# Shaping a nanobody against a KOW domain-containing protein

The surface this nanobody covers, on a KOW domain-containing protein from Eubacteriales, is built around a few strands bearing hydrophobic side chains. Beside them lie a loop rich in charged residues and the end of a helix, which leads into a polar tail.

The target sequence: MCSHVSDLVISLAGRDRDEVMLVVREEENFLWLANGKLRRAEKPKRKKRRHTTFVAHCDERTREKLLTTGRLTNSDIRKALSIWAGENQNTDQERESEHG

The starting nanobody: QVQLVESGGGLVQPGGSLRLSCVASGFTSSNPKIDIIGWFRQAPGKEREGLSRIIIGPGVATSYSDSVKGRFTISRDNAKNTVYLQMNSLKPEDTAVYYCARALLTGPERAKFSYWGQGTQVTVSS

Structure prediction before any mutation:
């Protein structure tokens, strides 16, 4: 099973429904999510894995920082989401080259 | 520009079934990778109610309101830019105008449904 730590997901339920967030920590059946705004890095929201769906891998620098240091600031998370948003809008209809 | 066209509405007896279609056409200049199509309904004198949505990205995810869970199924035909709502075990309280709507994910904030079809009437009459 591949880790989703650092990945971007959409929440499917609850107050955060349809919002894109970053996975800061992962458990067997749960993901801990933050957006650097209302869901801050220091108090991520624990959500059932099945109540999320995968959106994208975040940029390499953010992923490496999280995986090596175990921590992201709220500014780091907001920047990662902003980078994704730009790529999401500028990407052609083929996406295979962005996945590893 | 984005357009949505619903079809498949009509008159049906209680306990019956209908399948609604939503054909999406047109593109935004950004052409985002993540797309959300939802089904909504509005009965006379009531507020519009969200029923189901399908999130289309690297994978596909669906969700349902409690009022239709187990009776309605949302699905997609990849080849036709078409989203369906299969409605089973219909009841008189399901009588409403049904709309499909599209939310384009332009940022991380909760997506807003900015594109709406004209609606299709569903009438469940005993």

All structures and binding effects described here come from a structure prediction model, with none measured in a laboratory. Residues are numbered sequentially along each chain, without an antibody numbering scheme, and belong to the binder unless marked as the target's. Each step mutates the running best, initially the starting nanobody, and is compared with it.

## The target's strands and tail

Step 1 is p.Lys33Glu/p.Ile55Arg. Lys33, in the binding loop CDR1, grazes target Glu87 and Asn88, while Ile55 in CDR2 rests against target Ile10. The variant is predicted to bind more weakly. It adopts a different pose, with Arg55 hydrogen bonding to the backbone of target Gly86 and Glu33 making no lasting contact. Placing a charge at a hydrophobic spot may be costly, as may placing one acid near another.

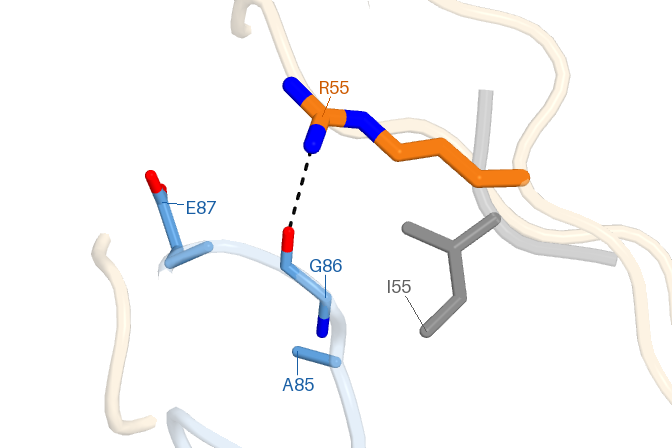
The p.Ile55Arg site, with the old binder overlaid on the new pose: the old side chain is gray, the new one orange, and target Ala85, Gly86 and Glu87 blue. Dashes in these pictures mark polar contacts in a single prediction; the discussion ignores those that don't recur across predictions.

Step 2 combines p.Ser30His/p.Ala61Ile/p.Thr106Tyr. Ser30 brushes target Thr91, Ala61 sits against target Leu12 and Thr53, and the backbone of Thr106 in CDR3 hydrogen bonds to target Gln89. Predicted affinity decreases sharply, and the model cannot place the binder reliably. All three side chains grow, so crowding is plausible, though its source is unclear.

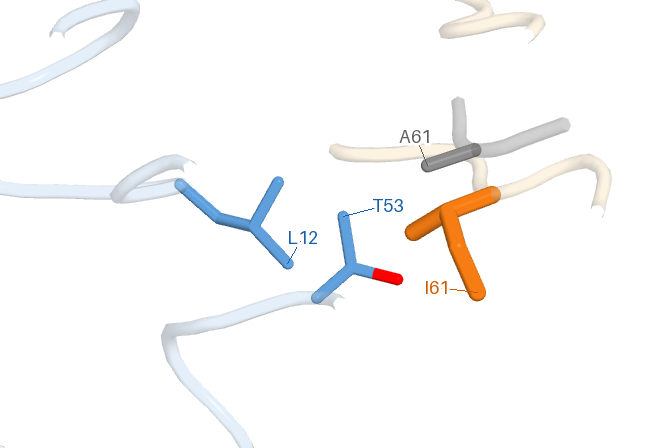
The p.Ala61Ile site beside target Leu12 and Thr53.

Step 3 makes p.Pro58Gly, replacing a CDR2 proline that lies against target Phe54 and Val55. Predicted binding is greatly reduced, and no dependable pose emerges. Glycine removes the ring's contact surface and loosens the backbone, which this version of the binder apparently cannot afford.

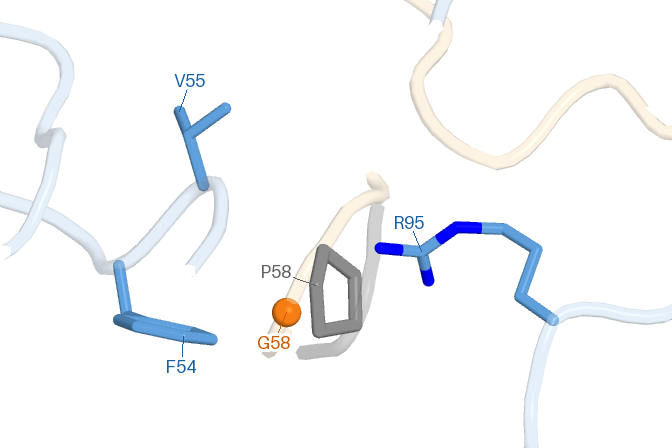
The p.Pro58Gly variant overlaid on the earlier pose, near target Phe54, Val55 and Arg95.

Step 4 is p.Asn31Asp/p.Lys33Thr/p.Leu105Glu. Asn31 and Lys33 skim the tail around target Asn88. Leu105 in CDR3 contacts target Ile10 and Trp84, and its backbone hydrogen bonds to target Asn88. The result is a much poorer predicted binder, with no reliable placement. Burying glutamate among hydrophobic side chains is a likely cost, although the CDR1 mutations may contribute.

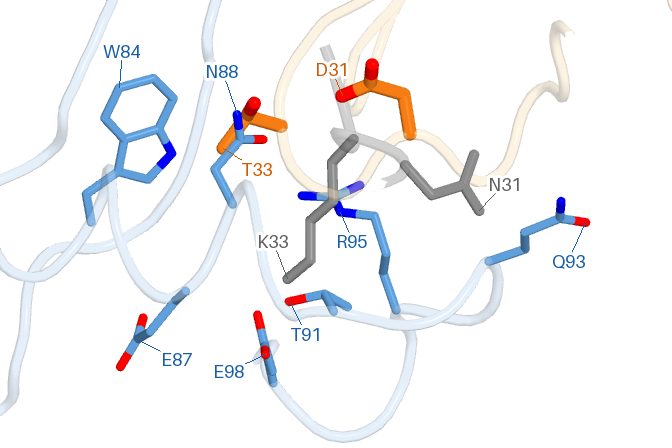
The p.Asn31Asp/p.Lys33Thr sites overlaid on the earlier pose, with target residues including Trp84, Glu87 and Asn88.

Step 5, p.Pro32Val, changes a CDR1 residue with no persistent target contact. Predicted binding is improved, and this becomes the running best. Val32 makes no lasting contact either, and Pro108 loses its backbone hydrogen bond with target Val20, so the contacts do not explain the gain.

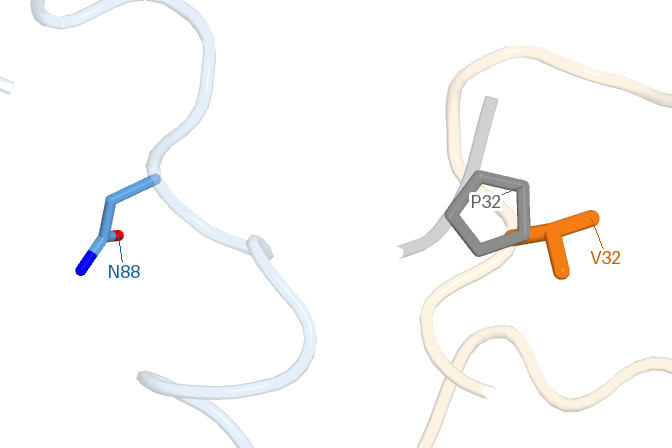
The p.Pro32Val site with target Asn88.

## CDR2 and CDR3 around target Val55, Ile10 and Val20

Step 6 brings p.Ser30Pro/p.Pro58Gly/p.Leu105Met. In the running best, Ser30 has no stable contact, Pro58 leans on target Phe54 and Val55, and Leu105 only grazes target Ile10, Asp18 and Val20. The variant is predicted to bind more tightly, and all three mutations carry forward.

Gly58 forms a backbone hydrogen bond with target Val55, and Met105 settles against target Ile10. Pro108 regains its bond with target Val20, and Glu109 forms a salt bridge with target Lys37. Flexible methionine may help seat CDR3, but no single mutation can take the credit. The same glycine is harmful in step 3, so its effect may depend on the surrounding sequence.

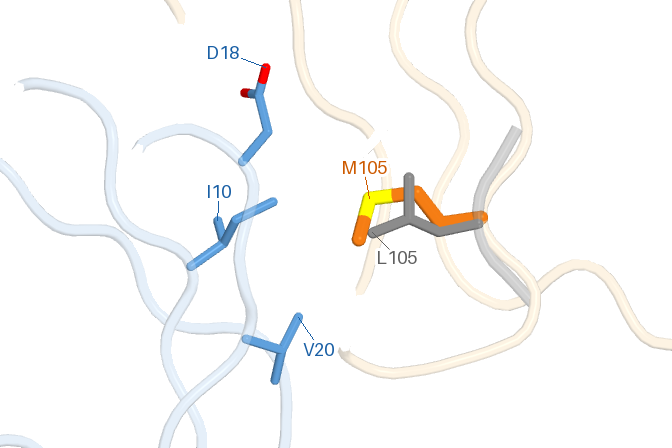
The p.Leu105Met site with target Ile10, Asp18 and Val20.

Step 7 is p.Gly58Pro/p.Met105Leu/p.Pro108Val. Gly58 bonds to target Val55 and Met105 meets target Ile10, while Pro108 bonds to target Val20 and nestles against it, Leu81 and Trp84. Predicted affinity decreases steeply. Pro58 trades the hydrogen bond for its former packing, and Leu105 makes only glancing contact. Val108 keeps the helix contacts but loses target Val20, and the Glu109 salt bridge disappears, suggesting a less well seated CDR3.

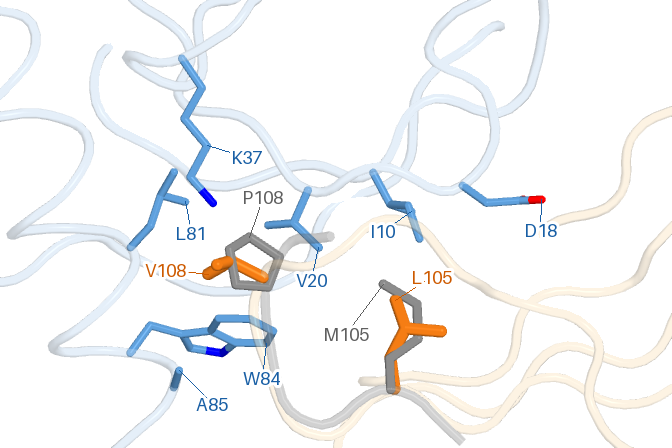
The p.Met105Leu/p.Pro108Val sites with target residues including Ile10, Val20, Leu81 and Trp84.

Step 8 introduces p.Arg53Gln/p.Met105Val/p.Gly107Tyr. Arg53 forms a salt bridge with target Asp18, close to the like charge of target Arg17. Met105 contacts target Ile10, and Gly107 skims target Trp84 and Ala85. The set is predicted to impair binding severely, leaving no trustworthy pose. A lost charge pair, shorter reach at 105 and added bulk near the helix could each matter.

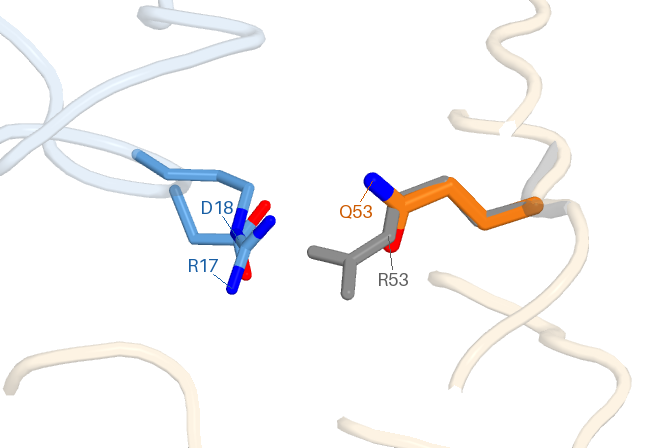
The p.Arg53Gln site overlaid on the earlier pose, beside target Arg17 and Asp18.

Step 9 is p.Gly57Thr/p.Gly58Ala/p.Pro108Val. Gly57 brushes target Val55, Gly58 bonds to that residue's backbone, and Pro108 spans target Val20, Leu81 and Trp84. The variant is predicted to bind far more weakly. Thr57 gains a hydrogen bond to the backbone of target Phe54, but Ala58 has no steady contact and Val108 loses target Val20. Ile55 and Met105 also come away from target Ile10, and the Glu109 salt bridge breaks. The echo of step 7 implicates Val108 without isolating it.

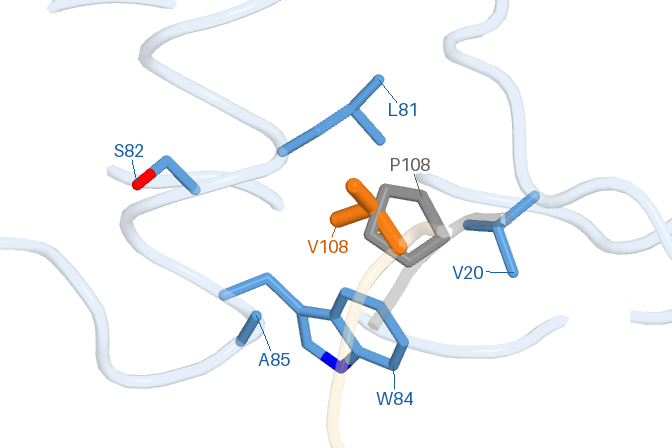
The p.Pro108Val site with target residues including Val20, Leu81 and Trp84.

Step 10, p.Met105Tyr, changes only the methionine resting on target Ile10. Predicted binding is strongly reduced, and the pose becomes uncertain. A broad, rigid aromatic ring probably fits here less readily than methionine's slender chain.

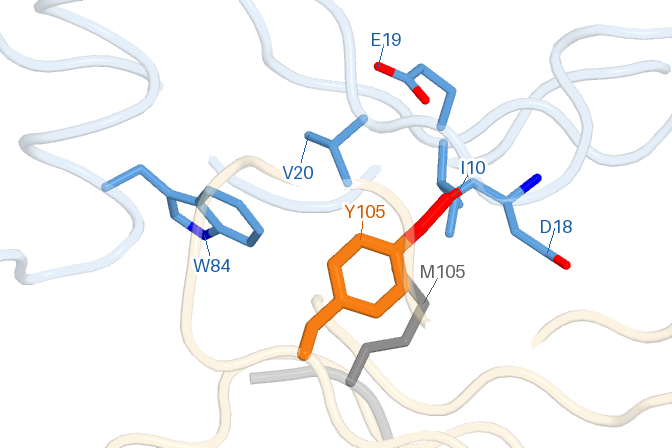
The p.Met105Tyr site with target residues including Ile10, Val20 and Trp84.

## The strand at target Phe54 and the charged loop

Step 11 pairs p.Gly59Asp/p.Ser114Asp. Gly59 lightly touches target Phe54, and Ser114 has no regular partner on the target. Predicted affinity increases, and both mutations join the running best. Asp59 lies against target Met1 and Phe54 and hydrogen bonds to the backbone of each, while Gly58 gives up its bond with target Val55. Asp114 makes no steady contact, so Asp59 is the likelier contributor, though neither is tested alone.

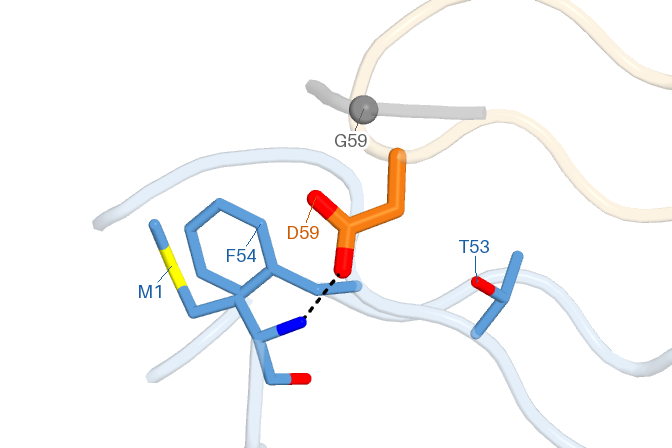
The p.Gly59Asp site with target Met1, Thr53 and Phe54.

Step 12 is p.Gly57Arg/p.Pro108Arg/p.Arg110Asp. Gly57 grazes target Val55, Pro108 sits among target Val20, Leu81 and Trp84, and Arg110 lies along target Asp18. This is a far poorer predicted binder, which the model cannot position with confidence. Arg108 would bring a long, charged chain into a hydrophobic site, and Asp110 could be repelled by target Asp18 and Glu19.

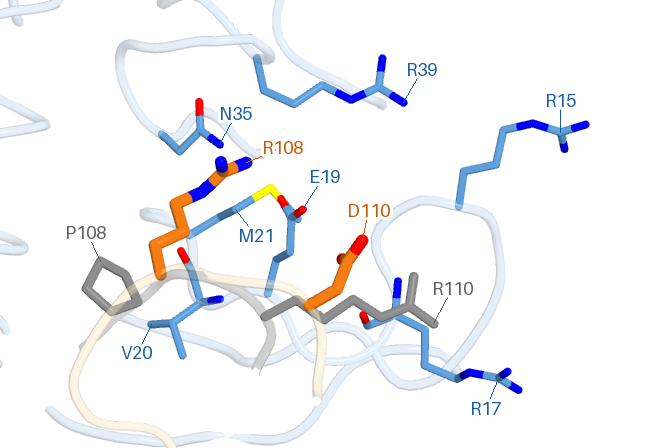
The p.Pro108Arg/p.Arg110Asp sites overlaid on the earlier pose, with target residues including Arg15, Arg17, Glu19 and Val20.

Step 13 applies p.Ile34Phe/p.Gly58Leu/p.Met105Tyr. Ile34 in CDR1 contacts target Ile10, Val55 and Trp84, Gly58 skims target Phe54 and Val55, and Met105 meets target Ile10. Predicted binding is greatly reduced. Phe34 keeps the same partners, Leu58 makes only light contact, and Tyr105 touches target Val20 and Trp84 while bonding to the backbones of target Asp18 and Val20. However, Asp59 loses target Phe54 and Ala61 loses target Thr53. The added bulk may displace CDR2, outweighing the new hydrogen bonds.

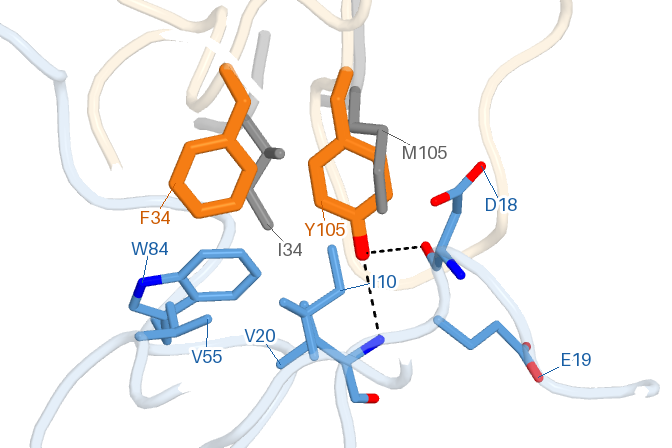
The p.Ile34Phe/p.Met105Tyr sites with target residues including Ile10, Val20, Val55 and Trp84.

## The rim of the interface and the helix end

Step 14, p.Ile37Thr/p.Ile56Thr/p.Val60Thr, replaces three hydrophobic residues that lack steady target contacts. It is predicted to improve binding and becomes the running best. Of the threonines, only Thr60 reaches the target, brushing its Thr53. The Arg110 backbone gains a hydrogen bond to target Glu19, while Ile34 and Ile55 ease off target Ile10. These contacts offer no clear explanation, and the effect may act through loop shape.

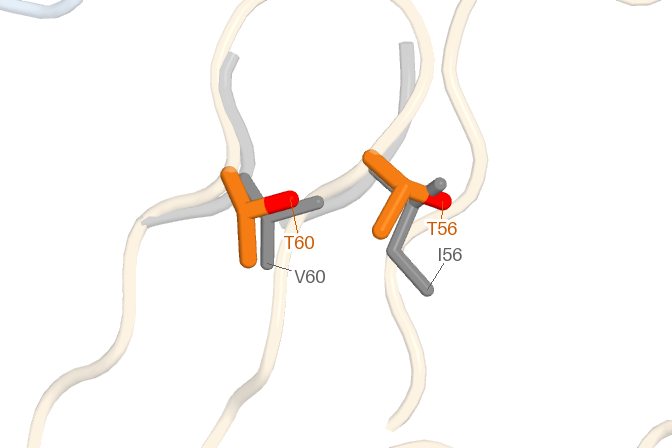
The p.Ile56Thr/p.Val60Thr sites, with no target residue close enough to be drawn.

Step 15 is p.Met105Lys/p.Thr106Leu/p.Arg110Asn. Met105 rests on target Ile10, and Thr106 grazes target Ala85. Arg110 lies along target Asp18 and hydrogen bonds to target Arg15, Arg17 and Glu19. Predicted affinity decreases sharply. In a shifted pose, Lys105 meets target Gln89, Leu106 contacts target Trp84, and Asn110 keeps only the bond to target Arg17. Lys33 loses its hold on the helix. Lysine probably avoids the hydrophobic patch, and asparagine may be too short to replace arginine.

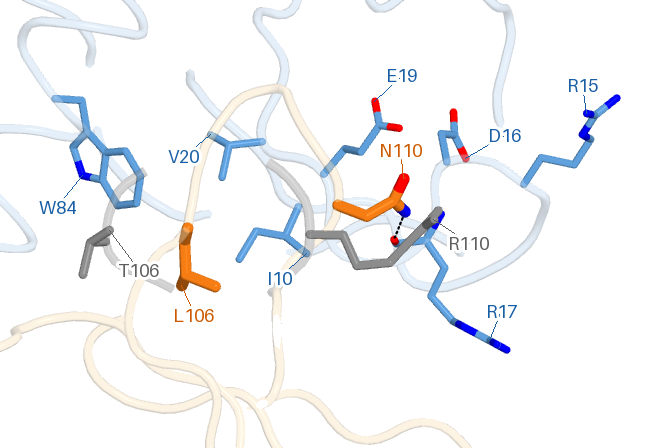
The p.Thr106Leu/p.Arg110Asn sites with target residues including Arg15, Arg17, Glu19 and Trp84.

Step 16 makes p.Pro30Tyr/p.Asn31Asp/p.Ala61Gly. Pro30 skims target Asn88 and Gln89, Asn31 has no stable contact, and Ala61 tucks against target Leu12 and Thr53. The variant is predicted to bind more weakly. Neither new CDR1 residue engages the target, Gly61 only grazes alanine's partners, and Arg110 loses its bond to target Glu19. Together with step 2, this hints that a methyl group suits position 61, though neither step isolates it.

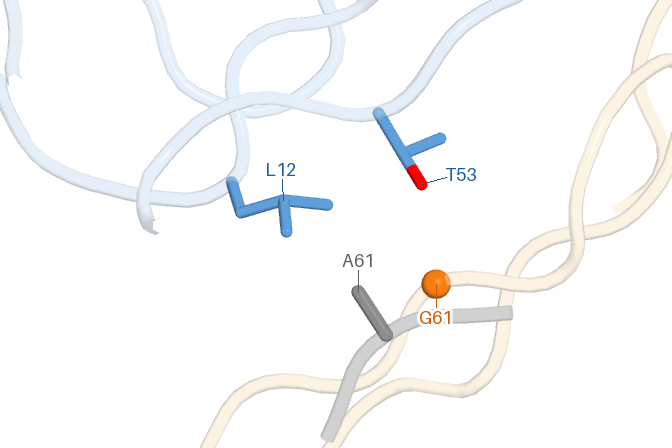
The p.Ala61Gly site beside target Leu12 and Thr53.

## CDR2 across the target's strands

Step 17, p.Gly58Ala, adds a methyl group where glycine lightly touches target Phe54 and Val55. Predicted binding is reduced. Ala58 presses against both, and Ile34 regains target Ile10. Yet Asp59 loses its packing with target Met1 and its backbone bond with target Phe54, and Arg110 loses its bond to target Glu19. Even a small side chain here seems to disturb the fit of neighboring Asp59.

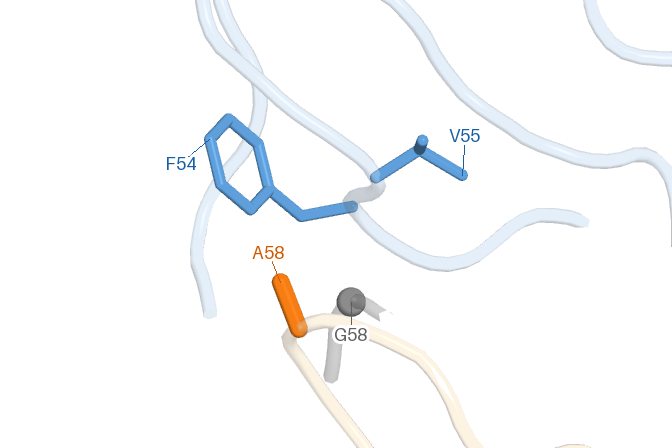
The p.Gly58Ala site beside target Phe54 and Val55.

Step 18 combines p.Thr28Ala/p.Arg53Glu/p.Ile55Asn. Thr28 has no lasting contact, Arg53 leans on target Arg17 and pairs with target Asp18, and Ile55 brushes target Ile10, Leu12 and Asp18. The set is predicted to impair binding heavily, and no reliable pose is found. Reversing the charge facing target Asp18 is a likely cause, and a polar residue at 55 may add to it.

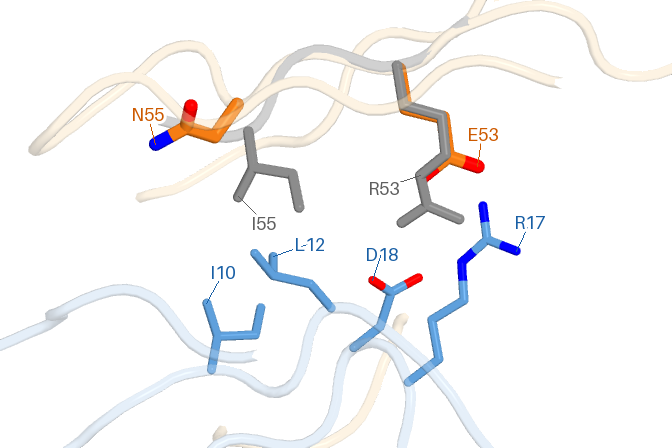
The p.Arg53Glu/p.Ile55Asn sites overlaid on the earlier pose, with target Ile10, Leu12, Arg17 and Asp18.

Step 19, p.Ile55Gly, removes the side chain that brushes target Ile10, Leu12 and Asp18. The result is a much poorer predicted binder. The pose shifts: Gly55 skims target Leu12 and Thr53, Ile36 moves onto target Ile10 and Leu12, and Lys33 leaves target Trp84 and Ala85. Despite its light contacts, Ile55 appears to act as a hydrophobic spacer that keeps the binder oriented.

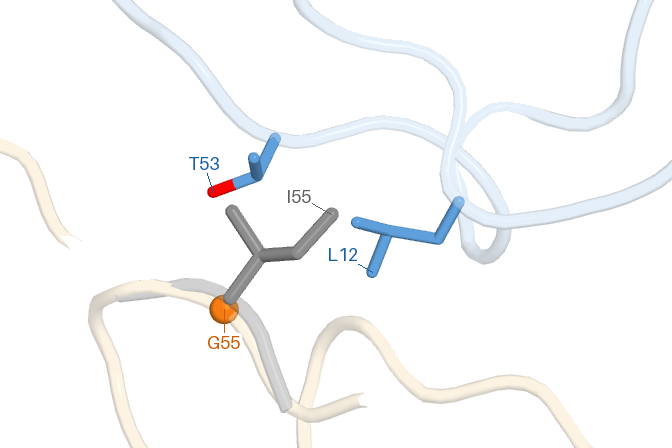
The p.Ile55Gly site, with the old binder overlaid on the new pose, near target Leu12 and Thr53.

## The whole interface

The best design overall comes from step 14. It carries p.Ser30Pro/p.Pro32Val/p.Ile37Thr/p.Ile56Thr/p.Pro58Gly/p.Gly59Asp/p.Val60Thr/p.Leu105Met/p.Ser114Asp and is predicted to bind far more tightly than the starting nanobody, with a confidently modelled interface.

Its sequence: QVQLVESGGGLVQPGGSLRLSCVASGFTSPNVKIDITGWFRQAPGKEREGLSRIITGGDTATSYSDSVKGRFTISRDNAKNTVYLQMNSLKPEDTAVYYCARALMTGPERAKFDYWGQGTQVTVSS

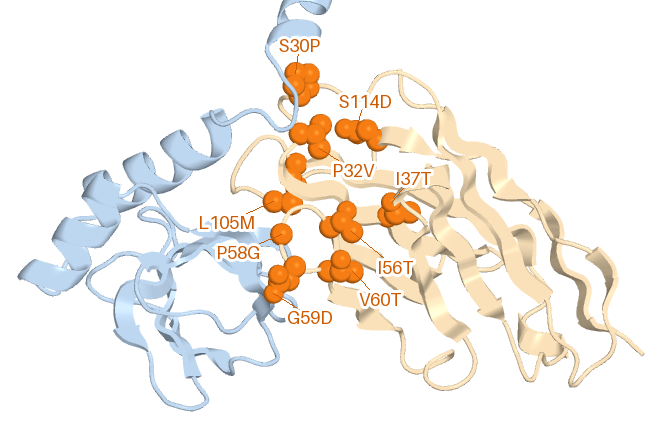
The final complex, with the target pale blue, the binder pale orange, and side chains that differ from the start shown as orange spheres.

Over the target's strands and helix, the predictions favor hydrophobic side chains of modest size: Met105 on target Ile10, Ile34 on target Val55 and Trp84, Ala61 on target Leu12 and Thr53, and Ile55 as an apparent spacer. Pro108 combines packing against target Leu81 and Trp84 with a backbone hydrogen bond to target Val20.

Around that center, they favor charged residues that form salt bridges or bond to the target's backbone. Arg53 pairs with target Asp18 and Glu109 with target Lys37, while Arg110 reaches the backbone of target Arg15 and Arg17, and Lys33 that of target Trp84 and Glu87. Asp59 holds target Met1 and Phe54, and fares better beside glycine than alanine at 58.

The predictions disfavor tyrosine at 105 and glycine at 55 most clearly, since each is tested alone with a large effect. Combined mutations also argue against charge at 105, polar or charged residues at 55, and replacing Arg53, Pro108 or Arg110. Position 58 needs to be judged in its sequence context, and positions without steady contacts deserve attention too, since valine at 32 improves predicted binding on its own.